# Antibody recognition of a Pseudomonas cold-shock protein

The target is a cold-shock protein from Pseudomonas: MEKLTGTIKSFTVETSFRGSDYEAVVTPDNGGPDIKIKGSNLNPSLKPGEKVTYLTTTDPKGNRYYTLNS

The starting Fv, numbered sequentially along each chain: VH: EVQLVESGGALVQPGRSLRLSCAASGFTFDNITMHWVRQAPGKGLEWVSGINWLLGKTGYADSVKGRFTISRDNAKNSLYLQVNSLRAEDTALYYCVKENDFYTYSGFSVYYFEYWGQGTLVTVSS VL: DIVMTQFPLSLPVTPGEPASISCRSSQSLLGINDLNKLDWYLQKPGQSPQLLIYLASNRFSGVPDRFSGSGSGTDFTLKISRVEAEDVGVYYCMQDYDGFTFGQGTRLEIK

Predicted starting complex, target first:
């Protein structure tokens, strides 16, 4: 499992009774294209310009996902 | 084994109040969102109210807002619905409903109504 | 408020034949997480509802593979490839994108 770093470009939240879902657009520090990282957090509070760490995870079918590890 | 046992339903006159209870067992109650869903005789399902596990946040259907109050007692593994100012249209079987506690590999919470009790009948009649 | 509309409301079926139930929402149920917040429930006669399909297409544990769900956004379908006698009951779709709203139900009966 590889820990990666980048900078928040945008952060969007959908809030509901049960909590919140988010979409972060992250500019990777390694110079690659912007990526979208999505997840659920009851109280996420990230802003453009903030540094983040993120991880890759793989499901049993081999699909890869990014998750925030702020 | 998950068990949800509702109680407190009765035959009452309009304008009266009841307290519905749901005794839960077989899972960790403290970290589960709980709901009440009702079904009028011969009719479909209607969500009534829910109570979040983390912050105690509550939600209500417009038809019951201001009259019904959901609450929980985590020490007793119990869910409650205080039903005030009852009307004929509140006549229904009231189900206690447990959500799942599942995260996907992509880090999303997945929600669905996992387990339902057998219901407790409220009849509002003059 | 999101309105959920089911079609048909009554569905008589000969055993062994396929069945298809439609559910339409008044607005998209696709969240920013790319998940459709639409579930299917079955209420067999005299029983409490039970989950069949979550997030439009995922079968719940123990649900036979003759049940499948599909669709996205506003239009969703539940299919039963070969109806069996134990499939009799009322099928409900439910959205939980914004609030919680059930469709009016589809009564599946053996003719």
């Amino acid at each position: 499992m590889e820990k990666l770093t980048g900078t928040i470009k945008s952060f969007t939240v959908e809030t509901s009774f049960r909590g919140s879902d988010y979409e972060a657009v992250v500019t990777p520090d390694n110079g690659g294209p912007d990526i979208k990282i999505k997840g659920s957090n009851l109280n996420p509070s990230l802003k453009p310009g903030e540094k983040v760490t993120y991880l890759t995870t793989t499901d049993p079918k081999g699909n890869r996902y990014y998750t925030l590890n702020s | 084994e998950v068990q949800l046992v509702e109680s407190g339903g009765a035959l009452v006159q309009p304008g009266r109040s009841l307290r519905l209870s749901c005794a839960a067992s077989g899972f960790t109650f403290d970290n589960i969102t709980m709901h009440w869903v009702r079904q009028a005789p011969g009719k479909g399902l209607e969500w009534v109210s829910g109570i979040n596990w983390l912050l105690g946040k509550t939600g209500y259907a417009d038809s019951v807002k201001g009259r019904f109050t959901i609450s929980r007692d985590n020490a007793k593994n119990s869910l409650y619905l205080q039903v005030n100012s009852l009307r004929a249209e509140d006549t229904a079987l009231y189900y206690c409903v447990k959500e799942n506690d599942f995260y996907t590999y992509s880090g999303f919470s997945v929600y669905y109504f996992e387990y339902w009790g057998q219901g407790t009948l409220v009849t509002v009649s003059s | 408020d999101i309105v959920m509309t089911q079609f048909p409301l009554s569905l008589p079926v000969t055993p062994g034949e396929p069945a298809s139930i439609s559910c339409r929402s008044s607005q998209s149920l696709l969240g920013i997480n790319d998940l459709n917040k639409l579930d299917w429930y079955l209420q067999k006669p005299g029983q409490s509802p039970q989950l069949l399909i979550y997030l439009a297409s995922n079968r719940f544990s123990g649900v036979p593979d003759r049940f499948s769900g599909s669709g996205s956004g506003t239009d969703f379908t539940l299919k039963i490839s070969r109806v069996e006698a134990e499939d009799v009951g009322v099928y409900y779709c439910m959205q939980d994108y914004d609030g919680f709203t059930f469709g009016q139900g589809t009564r599946l009966e053996i003719k």

All structures and changes in binding described here are computational predictions, not measurements.

## The light chain and the acidic strands

The first trial combines VL I32V and D96S. VL Ile32 rests against target Glu14, Asp21 and Tyr22, while VL Asp96 forms a salt bridge with target Arg18. The variant is a poorer predicted binder, so the starting design remains the reference, the best so far and the basis for the next trial. No reliable pose emerges, but losing a methyl group and a charge plausibly weakens both contacts.

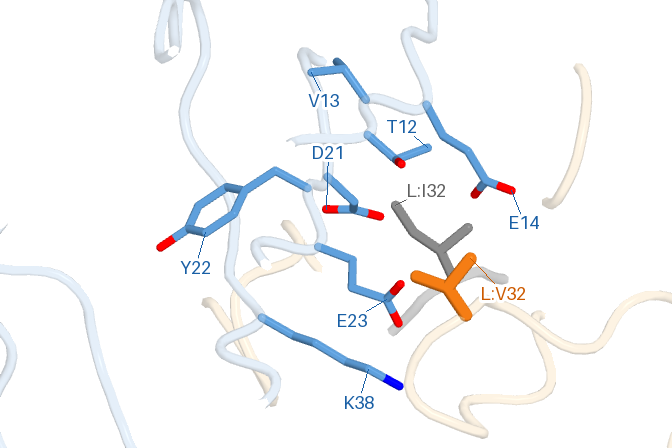
VL I32V is overlaid on the starting pose near target Glu14, Asp21 and Tyr22, with the old side chain gray, the new orange and the target blue. Dashes in these pictures mark polar contacts in a single prediction; some don't hold up in repeat predictions, and the text doesn't count them.

The second trial pairs VL I32V with VH K57R, where lysine touches target Phe17. This is expected to be a weaker binder, and its pose is uncertain. Suspicion falls on the shared valine, though it is never tested alone.

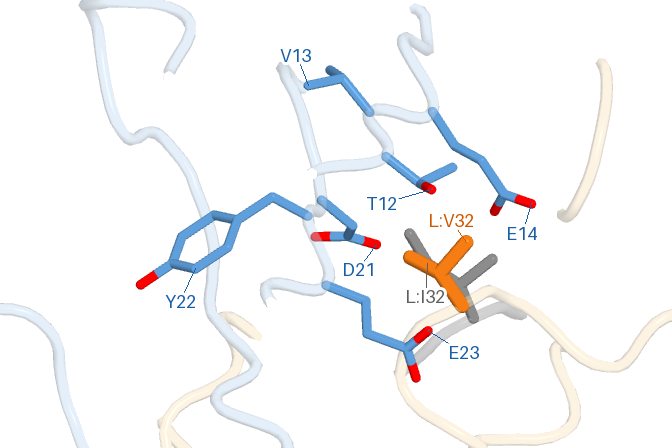
VL I32V sits near target Glu14, Tyr22 and Glu23.

Next, VH K57R accompanies VL Y97R, replacing a tyrosine that lies against target Glu14 and hydrogen-bonds to it. Predicted binding is about unchanged, and the reference stands. VH Arg57 adds hydrogen bonds to target Asn43 and the Leu42 backbone, and VL Arg97 forms a salt bridge with target Glu14. Packing lost elsewhere against target Phe17 and Arg18 may offset these gains.

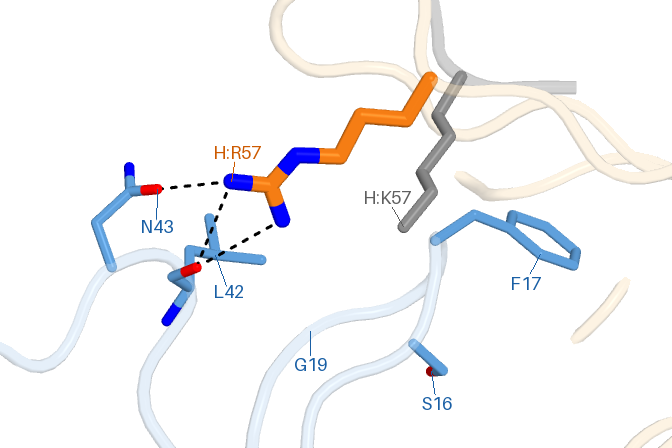
VH K57R is shown with target Phe17, Leu42 and Asn43.

## CDR-H3 around target Lys38 and Ser40

The fourth trial introduces VH L54E, F108K and Y111Q. The leucine contacts target Leu42, the phenylalanine target Lys38 and Gly39, and the tyrosine target Arg18. The result is expected to be a much stronger binder and becomes the reference. VH Lys108 and Gln111 still meet target Lys38 and Arg18 respectively, VH Glu54 has no steady partner, and VH Tyr103 gains a hydrogen bond to target Asn41. Polar side chains may suit this charged surface, but the contacts do not explain so large a gain.

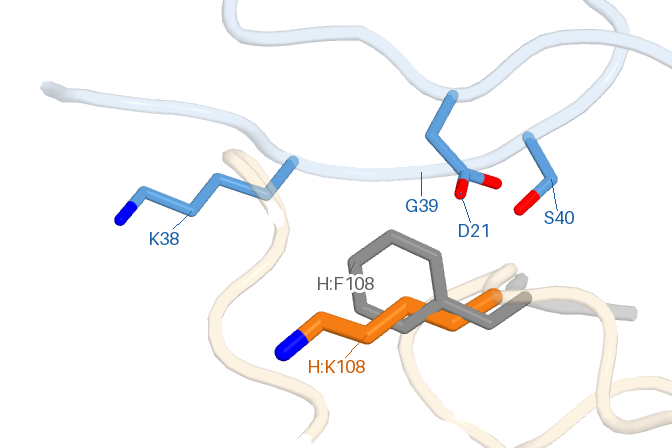
VH F108K lies beside target Lys38, Gly39 and Ser40.

VH S106L, VH Q111D and VL F100E follow. The serine touches target Tyr65, the glutamine target Arg18, and the phenylalanine target Phe17 and Arg18. This far poorer predicted binder is set aside. It cannot be placed reliably on the target, though the acids may be poor substitutes for packing, even beside an arginine.

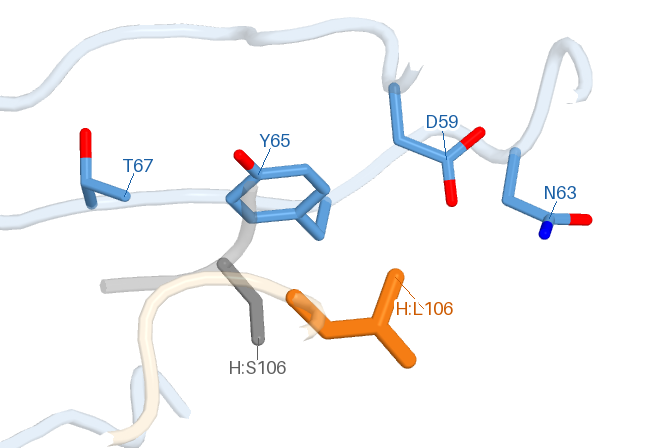
VH S106L appears with target Asp59, Tyr65 and Thr67.

In the sixth trial, VH Y103V removes the tyrosine bonded to target Asn41, and VH S109R replaces a serine whose backbone bonds to target Ser40. A weaker binder is expected, and neither mutation is kept. VH Arg109 retains that backbone bond and adds one to the target Arg18 backbone, but VH Val103 makes no lasting contact. Valine may be too short, and lost packing on target Lys38 and Pro60 suggests a shifted loop.

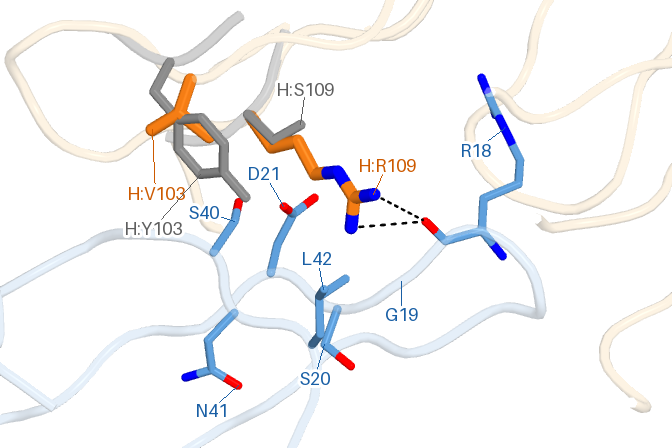
VH S109R and Y103V are drawn with target Arg18, Ser40 and Asn41.

## CDR-H2 and the target loops

The seventh trial combines VH N52H with VL Y97R. The asparagine touches target Phe17 and bonds to its backbone, while the tyrosine bonds to target Glu14. The variant is a better predicted binder and becomes the reference. VH His52 lies against target Arg18 and Leu42, VL Arg97 pairs with target Glu14, and VH Glu54 and Lys57 gain hydrogen bonds to target Asn43. Bridging two target loops and matching a charge may both help.

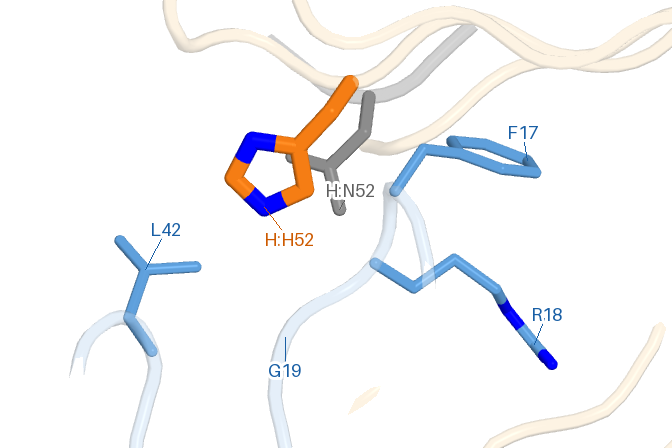
VH N52H is shown among target Phe17, Arg18 and Leu42.

VH K57R then returns with VL G31S. The lysine contacts target Phe17 and Asn43, and the glycine only grazes target Glu14. Expected to be a stronger binder, this design is the new reference. VL Ser31 remains peripheral, whereas VH Arg57 presses against target Phe17 and Leu42 and hydrogen-bonds to both backbones and to Asn43. Its branched guanidinium group is the likelier contributor, although the neutral third trial suggests that context matters.

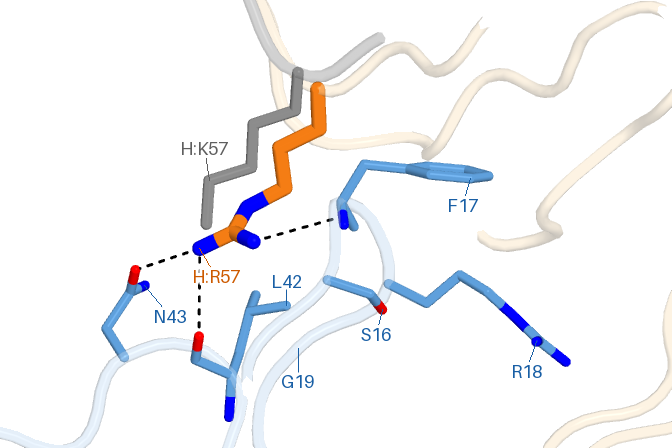
VH K57R sits beside target Phe17, Leu42 and Asn43.

## Around target Lys38 and Leu42

The ninth trial makes VH K108Q and VL S31Y. The lysine lies along target Lys38, and the serine brushes target Glu14 and Asp21. The outcome is a much poorer predicted binder, and the reference holds. VH Gln108 keeps its contact and VL Tyr31 bonds to target Asp21, yet CDR-H2 loses contacts with target Leu42, and VL Lys37 approaches the like charge of target Arg18. The bulky tyrosine may tilt the Fv.

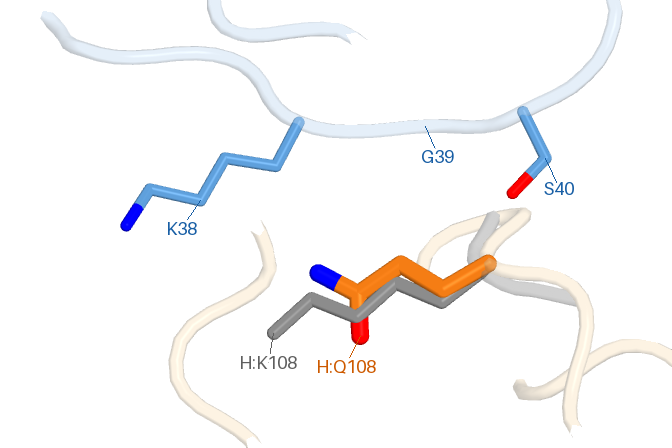
VH K108Q is drawn with target Lys38, Gly39 and Ser40.

VH E54L and K108L put leucines in place of the charged residues touching target Leu42 and Lys38. The variant is expected to be a weaker binder and is dropped. VH Leu108 covers target Lys38 and Gly39, but VH Leu54 scarcely reaches target Leu42, and CDR-L1 loses contacts with target Lys38 and Ser40. As in the fourth trial, the charged pair seems preferable to a hydrophobic one.

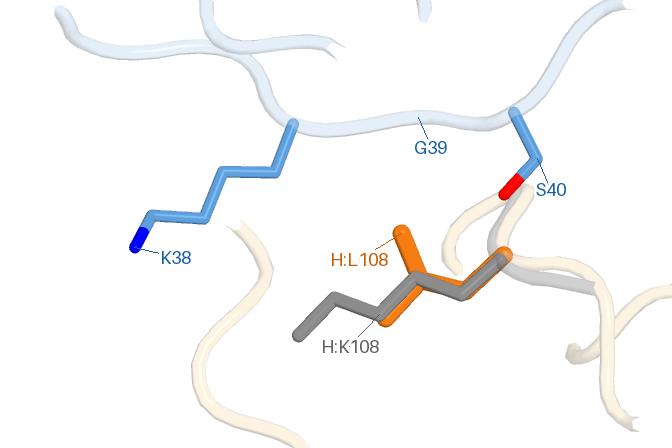
VH K108L lies near target Lys38, Gly39 and Ser40.

## Around target Phe17, Arg18 and Ser40

The eleventh trial tests VH G50S and Y103I, where glycine skims target Phe17 and tyrosine now rests on target Ser40. It yields a poorer predicted binder, leaving the reference unchanged. VH Ser50 gains contact with target Phe17 as framework VH Trp47 loses it, and VH Ile103 finds no steady partner. Like valine, isoleucine probably lacks the tyrosine's reach.

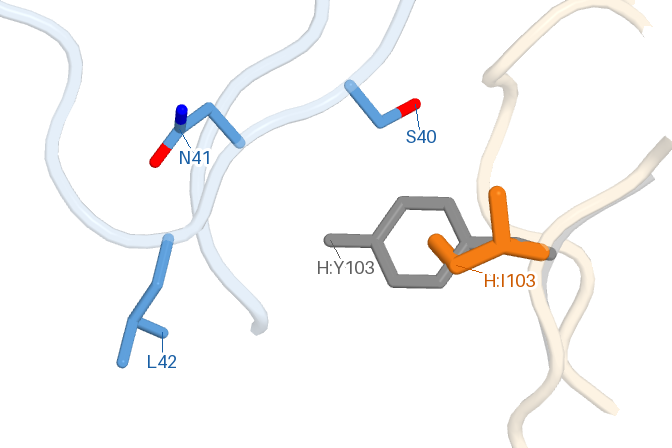
VH Y103I appears with target Ser40, Asn41 and Leu42.

Next come VH G107N, VL D96E and VL F100H. The glycine bonds backbone to backbone with target Ser40, the aspartate pairs with target Arg18, and the phenylalanine contacts target Phe17 and Arg18. A weaker binder is expected, so none is retained. The backbone bond and salt bridge survive, and VH Asn107 reaches target Tyr22 and Thr67. VL His100, however, hardly meets either partner, which may outweigh the additions.

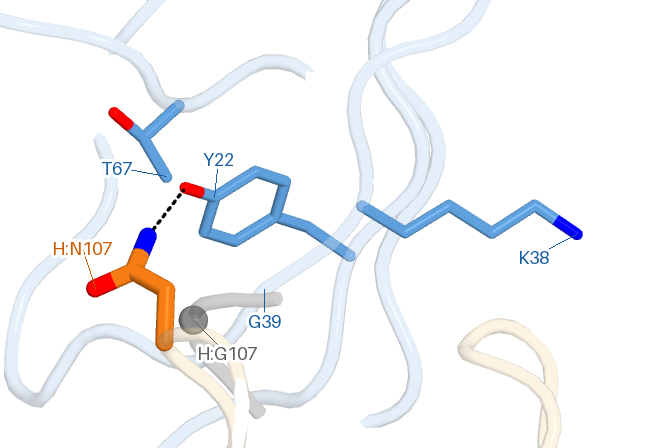
VH G107N is shown with target Tyr22, Lys38 and Thr67.

VH G107S and VL F100I revisit the same glycine and phenylalanine. This is a poorer predicted binder than the reference, which stays. VH Ser107 keeps the backbone bond and touches target Thr67, but VL Ile100 leaves target Phe17 and only brushes Arg18. Both trials suggest that the phenyl ring matters, though both also sacrifice the glycine.

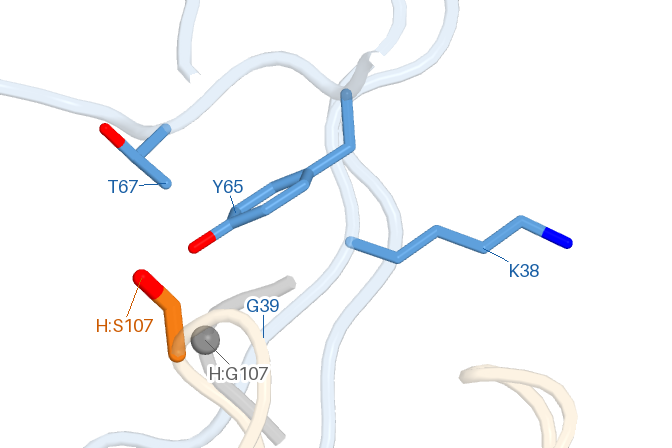
VH G107S sits near target Gly39, Tyr65 and Thr67.

The fourteenth trial introduces VH H52W and Q111W. Both original residues lie against target Arg18, with histidine also touching target Leu42 and glutamine hydrogen-bonding to the arginine. The variant is expected to be a much weaker binder and is discarded. Both tryptophans meet target Arg18, but that hydrogen bond and the contact with target Leu42 disappear, suggesting crowding.

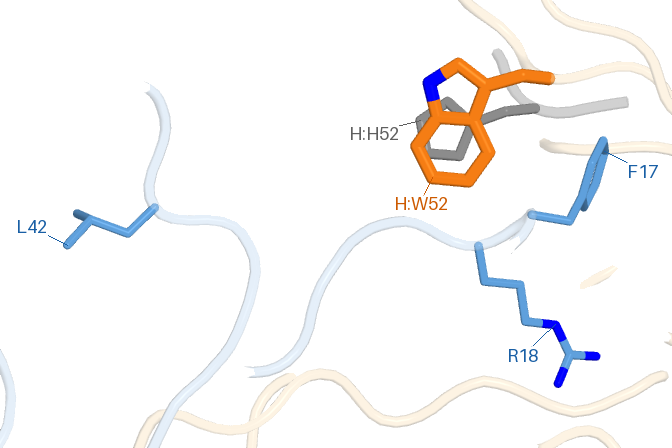
VH H52W is drawn with target Phe17, Arg18 and Leu42.

VH G59W and E99V replace a glycine grazing target Phe17 and a glutamate paired with target Arg18. They give a poorer predicted binder and are not adopted. VH Trp59 lies against target Phe17, but VH Val99 cannot form the salt bridge, and VH His52 loses its packing. Either lost charge or added bulk could be responsible.

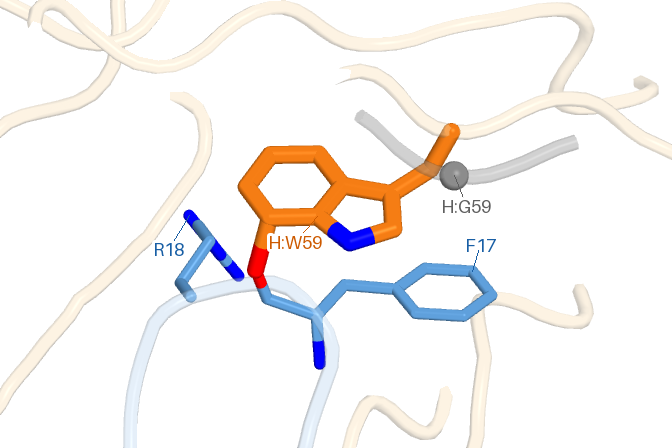
VH G59W appears beside target Phe17 and Arg18.

## The whole interface

The best design comes from the eighth trial and carries VH N52H, L54E, K57R, F108K and Y111Q with VL G31S and Y97R. It is a far better predicted binder than the start, with a confidently modelled interface.

Its sequence: VH: EVQLVESGGALVQPGRSLRLSCAASGFTFDNITMHWVRQAPGKGLEWVSGIHWELGRTGYADSVKGRFTISRDNAKNSLYLQVNSLRAEDTALYYCVKENDFYTYSGKSVQYFEYWGQGTLVTVSS VL: DIVMTQFPLSLPVTPGEPASISCRSSQSLLSINDLNKLDWYLQKPGQSPQLLIYLASNRFSGVPDRFSGSGSGTDFTLKISRVEAEDVGVYYCMQDRDGFTFGQGTRLEIK

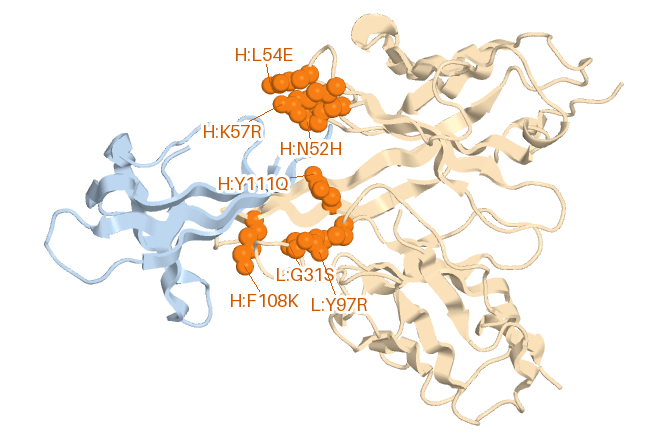
The final complex shows the target in pale blue, the Fv in pale orange and the mutated side chains as orange spheres.

The predictions favor a binder that surrounds target Phe17 and Arg18, using aromatic rings at VH 47 and VL 100, acids at VH 99 and VL 96, and glutamine at VH 111. VH His52 and Arg57 link this loop to target Leu42 and Asn43. In the light chain, VL Arg97, Lys37 and Asp34 complement the charges of target Glu14, Asp21 and Lys38 respectively, while VL Ile32 supplies broad packing. Target Ser40 is best served by backbone hydrogen bonds from VH Gly107 and Ser109, with VH Tyr103 alongside, and VH Glu54 and Lys108 are favored together over hydrophobic pairs.

Although mutations are always tested in groups, the predictions argue against removing the acids around target Arg18, replacing VL Phe100 or VH Tyr103, shortening VL Ile32, or adding large rings that gain a local contact while pulling CDR-H2 away from target Leu42.